The target was a GNAT family N-acetyltransferase from Lactobacillaceae, possibly a single domain of the protein.

Target sequence: MEIKSSNSLESSVYKDALALRKEVFIMEQGVSLELEVAGEKGPLYFTGYLDELPVATARAFEEEPGVWHIQRVAVKKEHRGQGLASELLNGIEVSARDHKINTLTLGAQDQAQAFYKKLGYQVVGEGFMEAGIAHHRMDKSLLS

The site comprised a helix carrying L35 and E36, the loop from A38 to P43, and strands bearing R59, F61, E62 to E64, Q71, R72 and E130. The binder was a nanobody, numbered sequentially along its chain.

Starting sequence: EVQLVESGGGLVQAGGSLRLSCVASGIRLRMIEIAWYRQPPGNERDWVATIIGLSTDYADSVKGRFTVSRDNAKNTLYLQMNSLEPEDTATYYCWDDDRRIWGQGTLVTVSS

This is the structural model for those sequences.
Amino acid sequence: MEIKSSNSLESSVYKDALALRKEVFIMEQGVSLELEVAGEKGPLYFTGYLDELPVATARAFEEEPGVWHIQRVAVKKEHRGQGLASELLNGIEVSARDHKINTLTLGAQDQAQAFYKKLGYQVVGEGFMEAGIAHHRMDKSLLS
Amino acid sequence: EVQLVESGGGLVQAGGSLRLSCVASGIRLRMIEIAWYRQPPGNERDWVATIIGLSTDYADSVKGRFTVSRDNAKNTLYLQMNSLEPEDTATYYCWDDDRRIWGQGTLVTVSS
Repeated sequence: MEIKSSNSLESSVYKDALALRKEVFIMEQGVSLELEVAGEKGPLYFTGYLDELPVATARAFEEEPGVWHIQRVAVKKEHRGQGLASELLNGIEVSARDHKINTLTLGAQDQAQAFYKKLGYQVVGEGFMEAGIAHHRMDKSLLS
Repeated sequence: EVQLVESGGGLVQAGGSLRLSCVASGIRLRMIEIAWYRQPPGNERDWVATIIGLSTDYADSVKGRFTVSRDNAKNTLYLQMNSLEPEDTATYYCWDDDRRIWGQGTLVTVSS
């Protein structure tokens, strides 16, 4: 999978990321369109491609100096179960190191913890509800 | 329990300024995407501004006039509104995007 990134809302990377998010979060999960797409400036957007077809996306923002928060991880339904989310997150980790980031953080659904633990993330802090689903924050240190 | 409480609304003359506050409890605002929305009388709720990490973004209608900021020590989100116009009259709400929670709102009325 080829992974491209951009912080420009005019880029094909962003437009492809937005299209995938609409497909996954709005059409499959029923998230409000206007709330999903408001305030898009700031994050670095990542889109993964198979033969120029966008199949996976996420974005990262600097939560505080040296810490990237990853969110909006989505894989196209027909391409799930092929390790594409892992490959995308590994590509984001490479980009984070190039940007001098020391820690990756995310809010993981509790049922997805095993997936992130396999990638070297650890649960931190107390649980919380997000869109009606139980979550925990998970962190990965890049300093090793 | 996560709660967002807005304050600072009121009546102001066109050209004036006002600062709104949104105090959070049960969550640290630096760790989330949080935004201001507004609902003009008899109209739909419109996005105003977002703060996400170290970045901010604004609706075109408020760029250059409104500034969003965060005080992490007070766990408070601010909206500084300058050069107010009658079209800015609305109830202003905080929105925690991660938890899908609205505040109760604070009314801003801009008179001509």

Initially, the binder's framework residues Y37 and W102, with W95 of CDR3, lay against target L35. CDR2 covered the target's loop and F61, while CDR1 and CDR3 supplied salt bridges. All structures and binding effects were computed, not measured, and may be mistaken. Each mutant was built on the best design so far, the incumbent.

## Mutant 1

With T to V at position 50, L to M at 54, D to M at 97 and D to L at 98, predicted binding appeared diminished. V50 in CDR2 still met target G39, and M54 additionally reached target P65. In CDR3, L98 removed a like-charge pairing with target E130, but M97 traded a salt bridge to target R72 for contact with A38. Binder W47 and M31 also lost their contacts, which may have outweighed the gains.

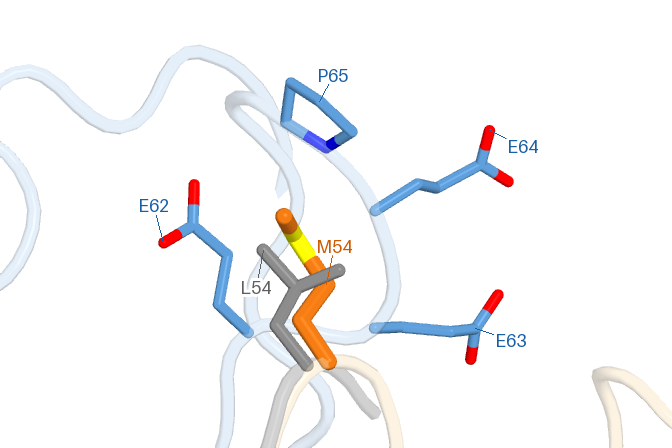
L to M at position 54 beside target E62 to P65, with the old side chain gray, the new one orange and target residues blue. Each close-up shows one of several predicted models, with close polar atoms joined by dashes; the text counts only contacts that most of the models share.

## Mutant 2

D to G at position 57 was predicted to be detrimental to binding. This CDR2 aspartate had rested on target G39 and K41 and hydrogen-bonded to the K41 backbone. Glycine, lacking a side chain, kept no stable contact, and binder S55 lost target G42, suggesting a looser hold on the loop.

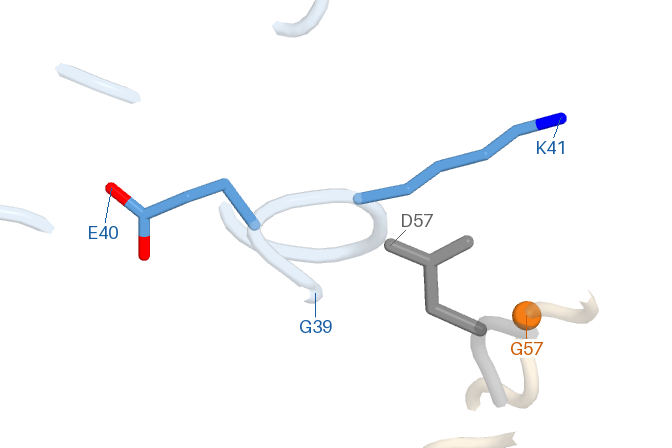
D to G at position 57, with target G39, E40 and K41.

## Mutant 3

This mutant carried D to Q at position 97 and R to K at 100; modelled binding was enhanced, and it became the incumbent. Q97 hydrogen-bonded to the backbone of target L35, while neighbouring D98 took over the salt bridge to target R72. K100 kept its contact with target V31 and paired with E36, despite nearing the positive R72. CDR3 thus gained polar links to the helix, probably the source of the benefit.

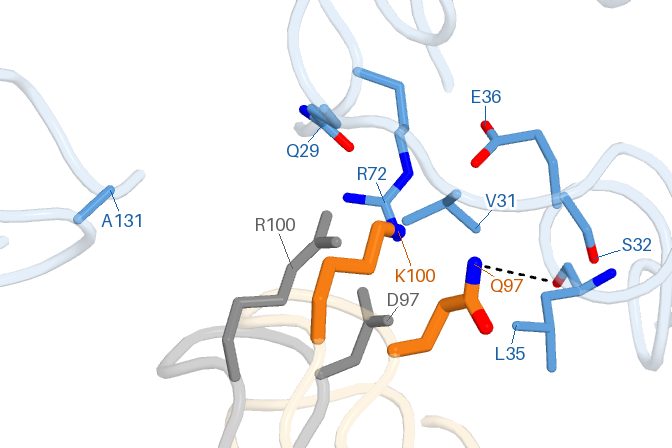
D to Q at position 97 and R to K at 100, with target V31, L35, E36 and R72.

## Mutant 4

The model suggested that R to N at position 30 with Q to V at 97 lowered affinity. R30 in CDR1 had formed a salt bridge with target E63, whereas the shorter, neutral asparagine only grazed F61 and E63. Valine's side chain could not replace the hydrogen bond to the target's L35 backbone. Either loss could have been responsible.

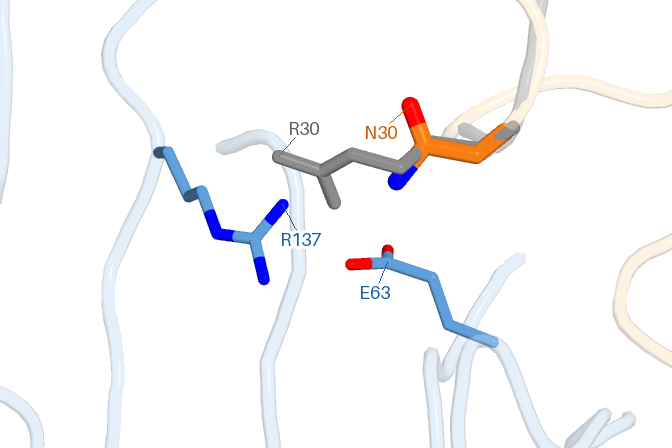
R to N at position 30, with target E63 and R137.

## Mutant 5

In the presence of R to F at position 28, E to A at 33, L to N at 54 and R to H at 99, computed binding appeared enhanced, giving a new incumbent. In CDR1, A33 gave up salt bridges to target R59 and R72 but escaped the like charge of E40. Binder Q97 gained a hydrogen bond to the target's E36 backbone. Position 28 remained without lasting contact, N54 let go of target E62, and H99 stayed against target E130. Relief of repulsion may have helped, but no mutation was tested alone.

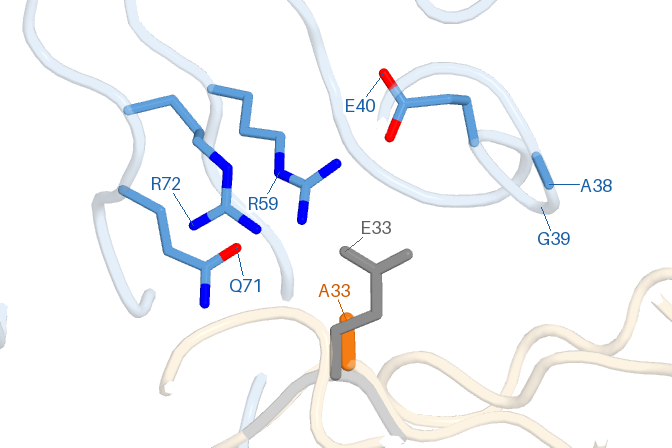
E to A at position 33, with target E40, R59, Q71 and R72.

## Mutant 6

Combining T to V at position 50, I to W at 52, D to W at 57 and D to E at 98 was likely to be highly detrimental to binding. No reliable complex emerged, so the new contacts were unknown. In the incumbent, I52 lay against target P43 and F61, D57 against K41, and D98 bonded to Q71 and R72. The bulky tryptophans may have crowded CDR2 off the target.

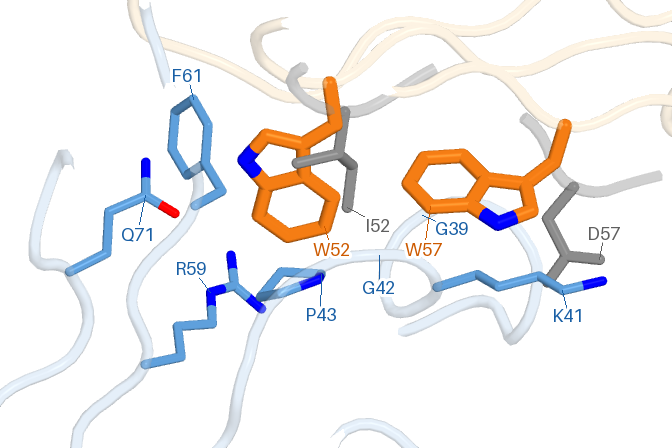
I to W at position 52 and D to W at 57, with target G39, K41, P43 and F61.

## Mutant 7

This mutant carried S to G at position 55; predicted binding was enhanced, and it replaced the incumbent. Both residues merely brushed target K41 and G42. Nearby, however, binder D57 gained a hydrogen bond to the target's E40 backbone, although framework K63 approached the like-charged target K41. Glycine's flexibility may have let CDR2 settle better against the loop.

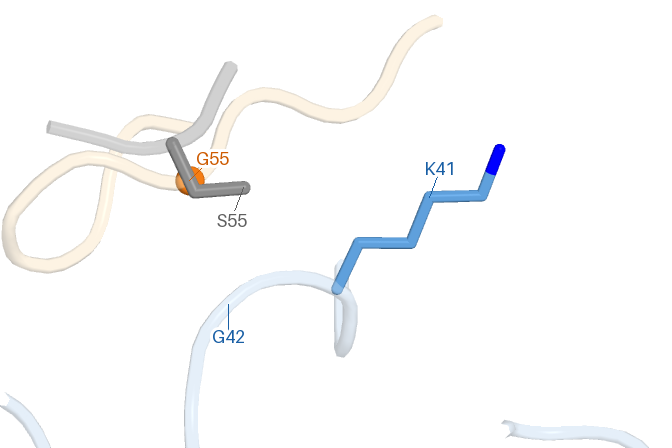
S to G at position 55, with target K41 and G42.

## Mutant 8

The model suggested that I to L at position 52, G to R at 55, D to S at 57 and H to R at 99 left affinity far lower. The binder could not be placed with confidence. Leucine altered the shape facing target P43 and F61, serine removed the charge that now paired D57 with target K41, and R55 brought positive charge near that lysine. Their separate effects were unresolved.

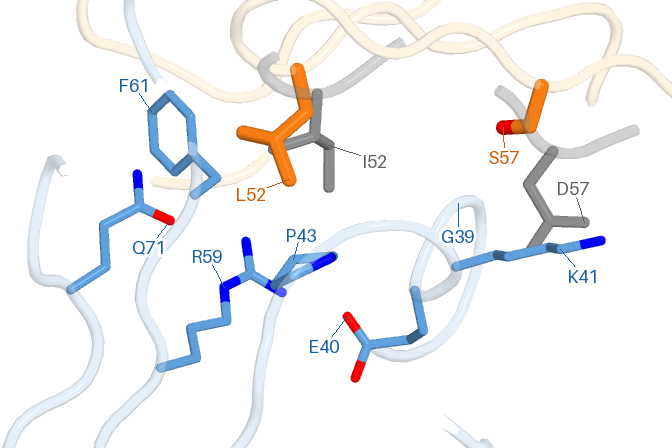
I to L at position 52 and D to S at 57, with target G39 to K41, P43 and F61.

## Mutant 9

With G to A at position 53, predicted binding appeared greatly diminished. Glycine had only skimmed target F61 and E62, while alanine sat against F61, and binder T50 gained a hydrogen bond to the target's A38 backbone. These contacts did not explain the decline. CDR2 may have needed a backbone conformation here that favors glycine.

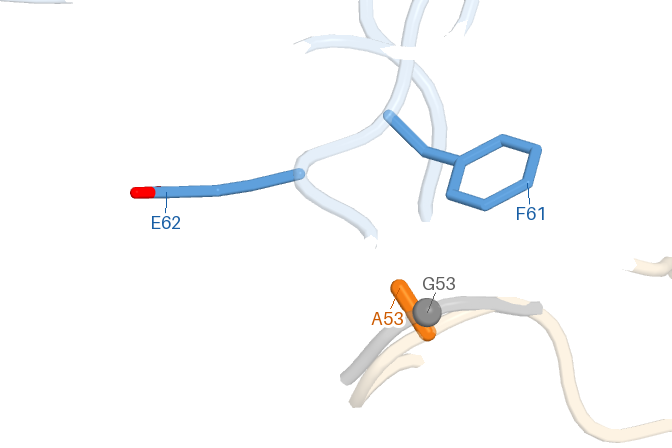
G to A at position 53, with target F61 and E62.

## Mutant 10

Together, R to H at position 30, M to N at 31, I to W at 52 and K to R at 100 were expected to be severely detrimental to binding. No trustworthy binding geometry was found. The mutations disturbed CDR1 where it had met target E63, E64 and R137, and altered the partner of target E36. W52 recurred from mutant 6, consistent with limited room beside target P43 and F61, though not proving it.

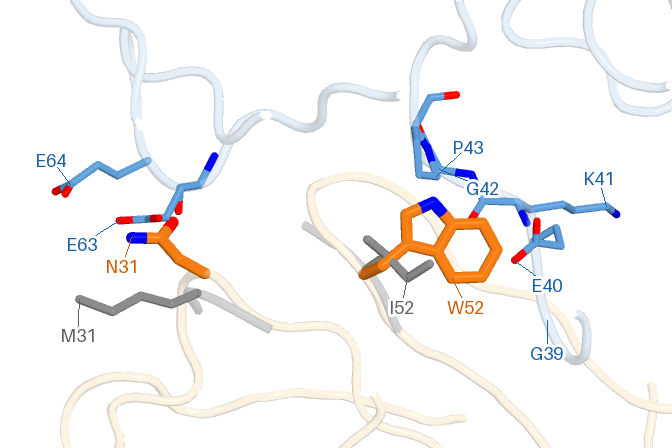
I to W at position 52 and M to N at 31, laid onto the earlier design's pose, with target P43, E63 and E64.

## Mutant 11

This mutant reverted Q to D at position 97; modelled binding was sharply diminished. Aspartate recovered its salt bridge with target R72 but lost the hydrogen bonds to the target's L35 and E36 backbone. Glutamine's amide can donate to backbone carbonyls, whereas a carboxylate cannot. Since binder D98 already paired with R72, anchoring the helix was apparently worth more.

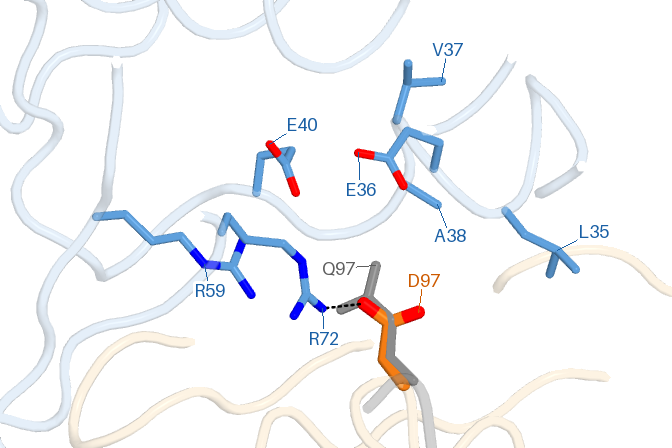
Q to D at position 97, with target L35, E36 and R72.

## Mutant 12

The model suggested that D to S at position 57 with H to N at 99 left affinity about where it was, and the incumbent was retained. Serine lost the salt bridge to target K41 but kept contact with G39 and hydrogen-bonded to the K41 backbone. N99, like histidine, made only glancing contact around target E130, and binder K100 lost its pairing with E36. A small polar residue at 57 seemed sufficient, even without charge.

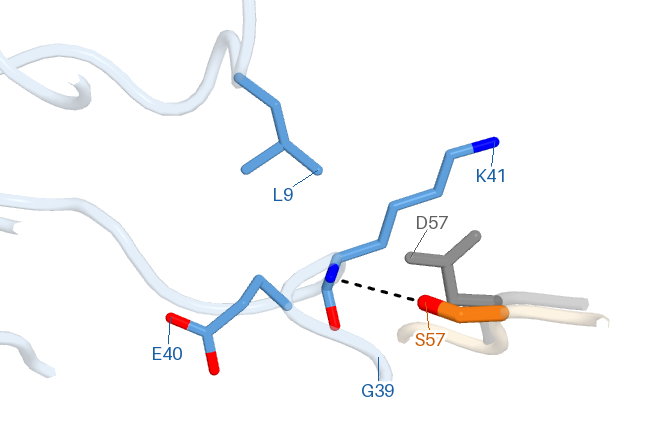
D to S at position 57, with target G39, E40 and K41.

## Mutant 13

In the presence of Q to R at position 97 and K to L at 100, computed binding appeared much diminished. R97 touched target E36 but lost the backbone hydrogen bonds and placed positive charge near target R72. L100 gave up the E36 salt bridge and found no steady partner. CDR3 had presumably lost its polar hold on the helix.

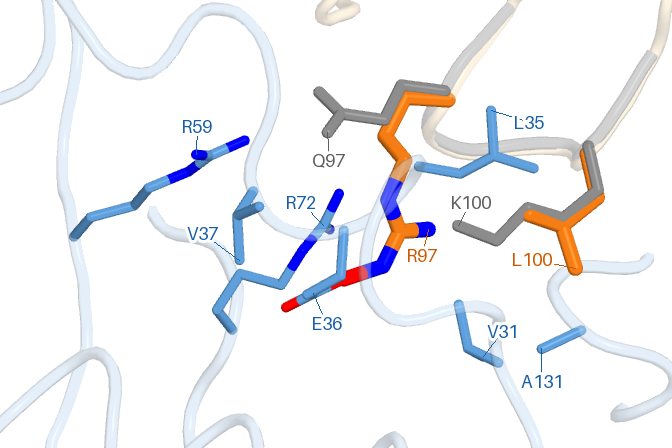
Q to R at position 97 and K to L at 100, with target L35, E36 and R72.

## Mutant 14

I to V at position 52 with D to Y at 98 was likely to be strongly detrimental to binding. The model gave no dependable arrangement. Valine offered less surface to target P43 and F61, and the large, neutral tyrosine could not reproduce the salt bridge with target R72. Either could have contributed.

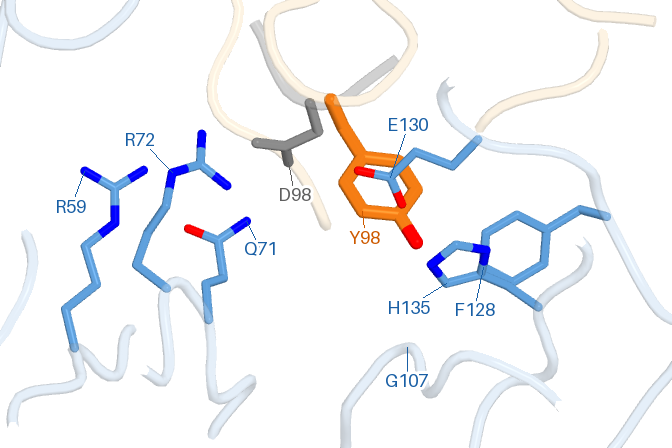
D to Y at position 98, laid onto the earlier design's pose, with target Q71, R72 and E130.

## Mutant 15

This mutant carried D to R at position 57; predicted binding was greatly diminished, with no credible docking. Aspartate had fitted against target G39, bonded to the E40 backbone and paired with K41. Because serine had been tolerated, arginine's bulk or its repulsion of K41 was a likelier cause than loss of the salt bridge.

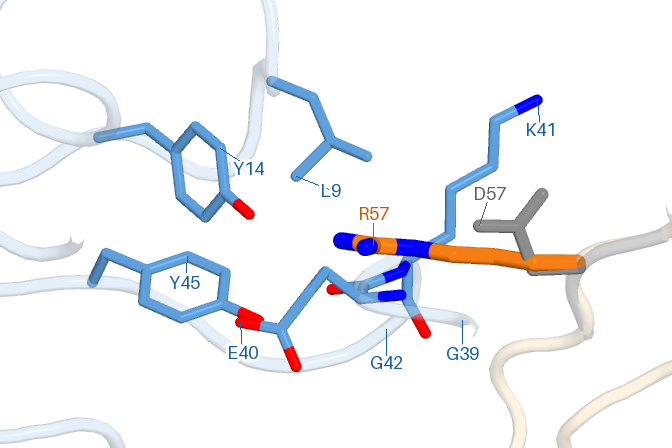
D to R at position 57, laid onto the earlier design's pose, with target G39 to G42.

## Mutant 16

The model suggested that M to A at position 31, A to S at 33, G to K at 53 and D to T at 57 left affinity far lower. The complex was too uncertain to read contacts from. A31 shortened a side chain that had reached target E63 and R137, and T57 introduced branching beside the target's loop. Given mutant 9, replacing G53 was a plausible cause, though not isolated here.

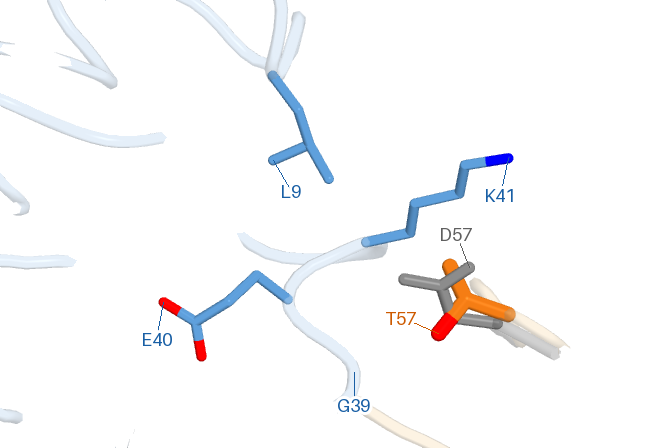
D to T at position 57, laid onto the earlier design's pose, with target G39, E40 and K41.

## The resulting design

Mutant 7 was the best overall, with a confidently modelled interface and predicted binding far better than at the start. It carried F28, A33, N54, G55, Q97, H99 and K100 from mutants 3, 5 and 7.

Final sequence: EVQLVESGGGLVQAGGSLRLSCVASGIFLRMIAIAWYRQPPGNERDWVATIIGNGTDYADSVKGRFTVSRDNAKNTLYLQMNSLEPEDTATYYCWDQDHKIWGQGTLVTVSS

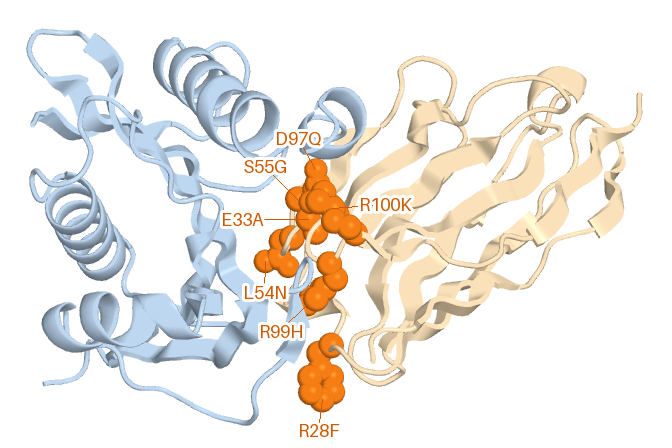
The final complex, with the target pale blue, the binder pale orange and side chains differing from the start as orange spheres.

The predictions favored glutamine at binder position 97 to hydrogen-bond to the target's helix backbone, with D98 engaging target Q71 and R72, and K100 facing E36. In CDR2 they favored glycine at 53 and 55, and a small polar residue, aspartate or serine, at 57 against the target's loop. I52 on target P43 and F61, and R30 and M31 near target E63 and E64, seemed worth keeping, although they were changed only in combinations. The binder's aromatic Y37, W95 and W102 on target L35, and W47 on A38 and G39, also carried the interface but were never varied.

The predictions disfavored even alanine at 53, glycine or arginine at 57, probably added bulk at 52, and a charge at 97 in place of the amide. Overall, they favored a close fit to the target's backbone over simply adding salt bridges.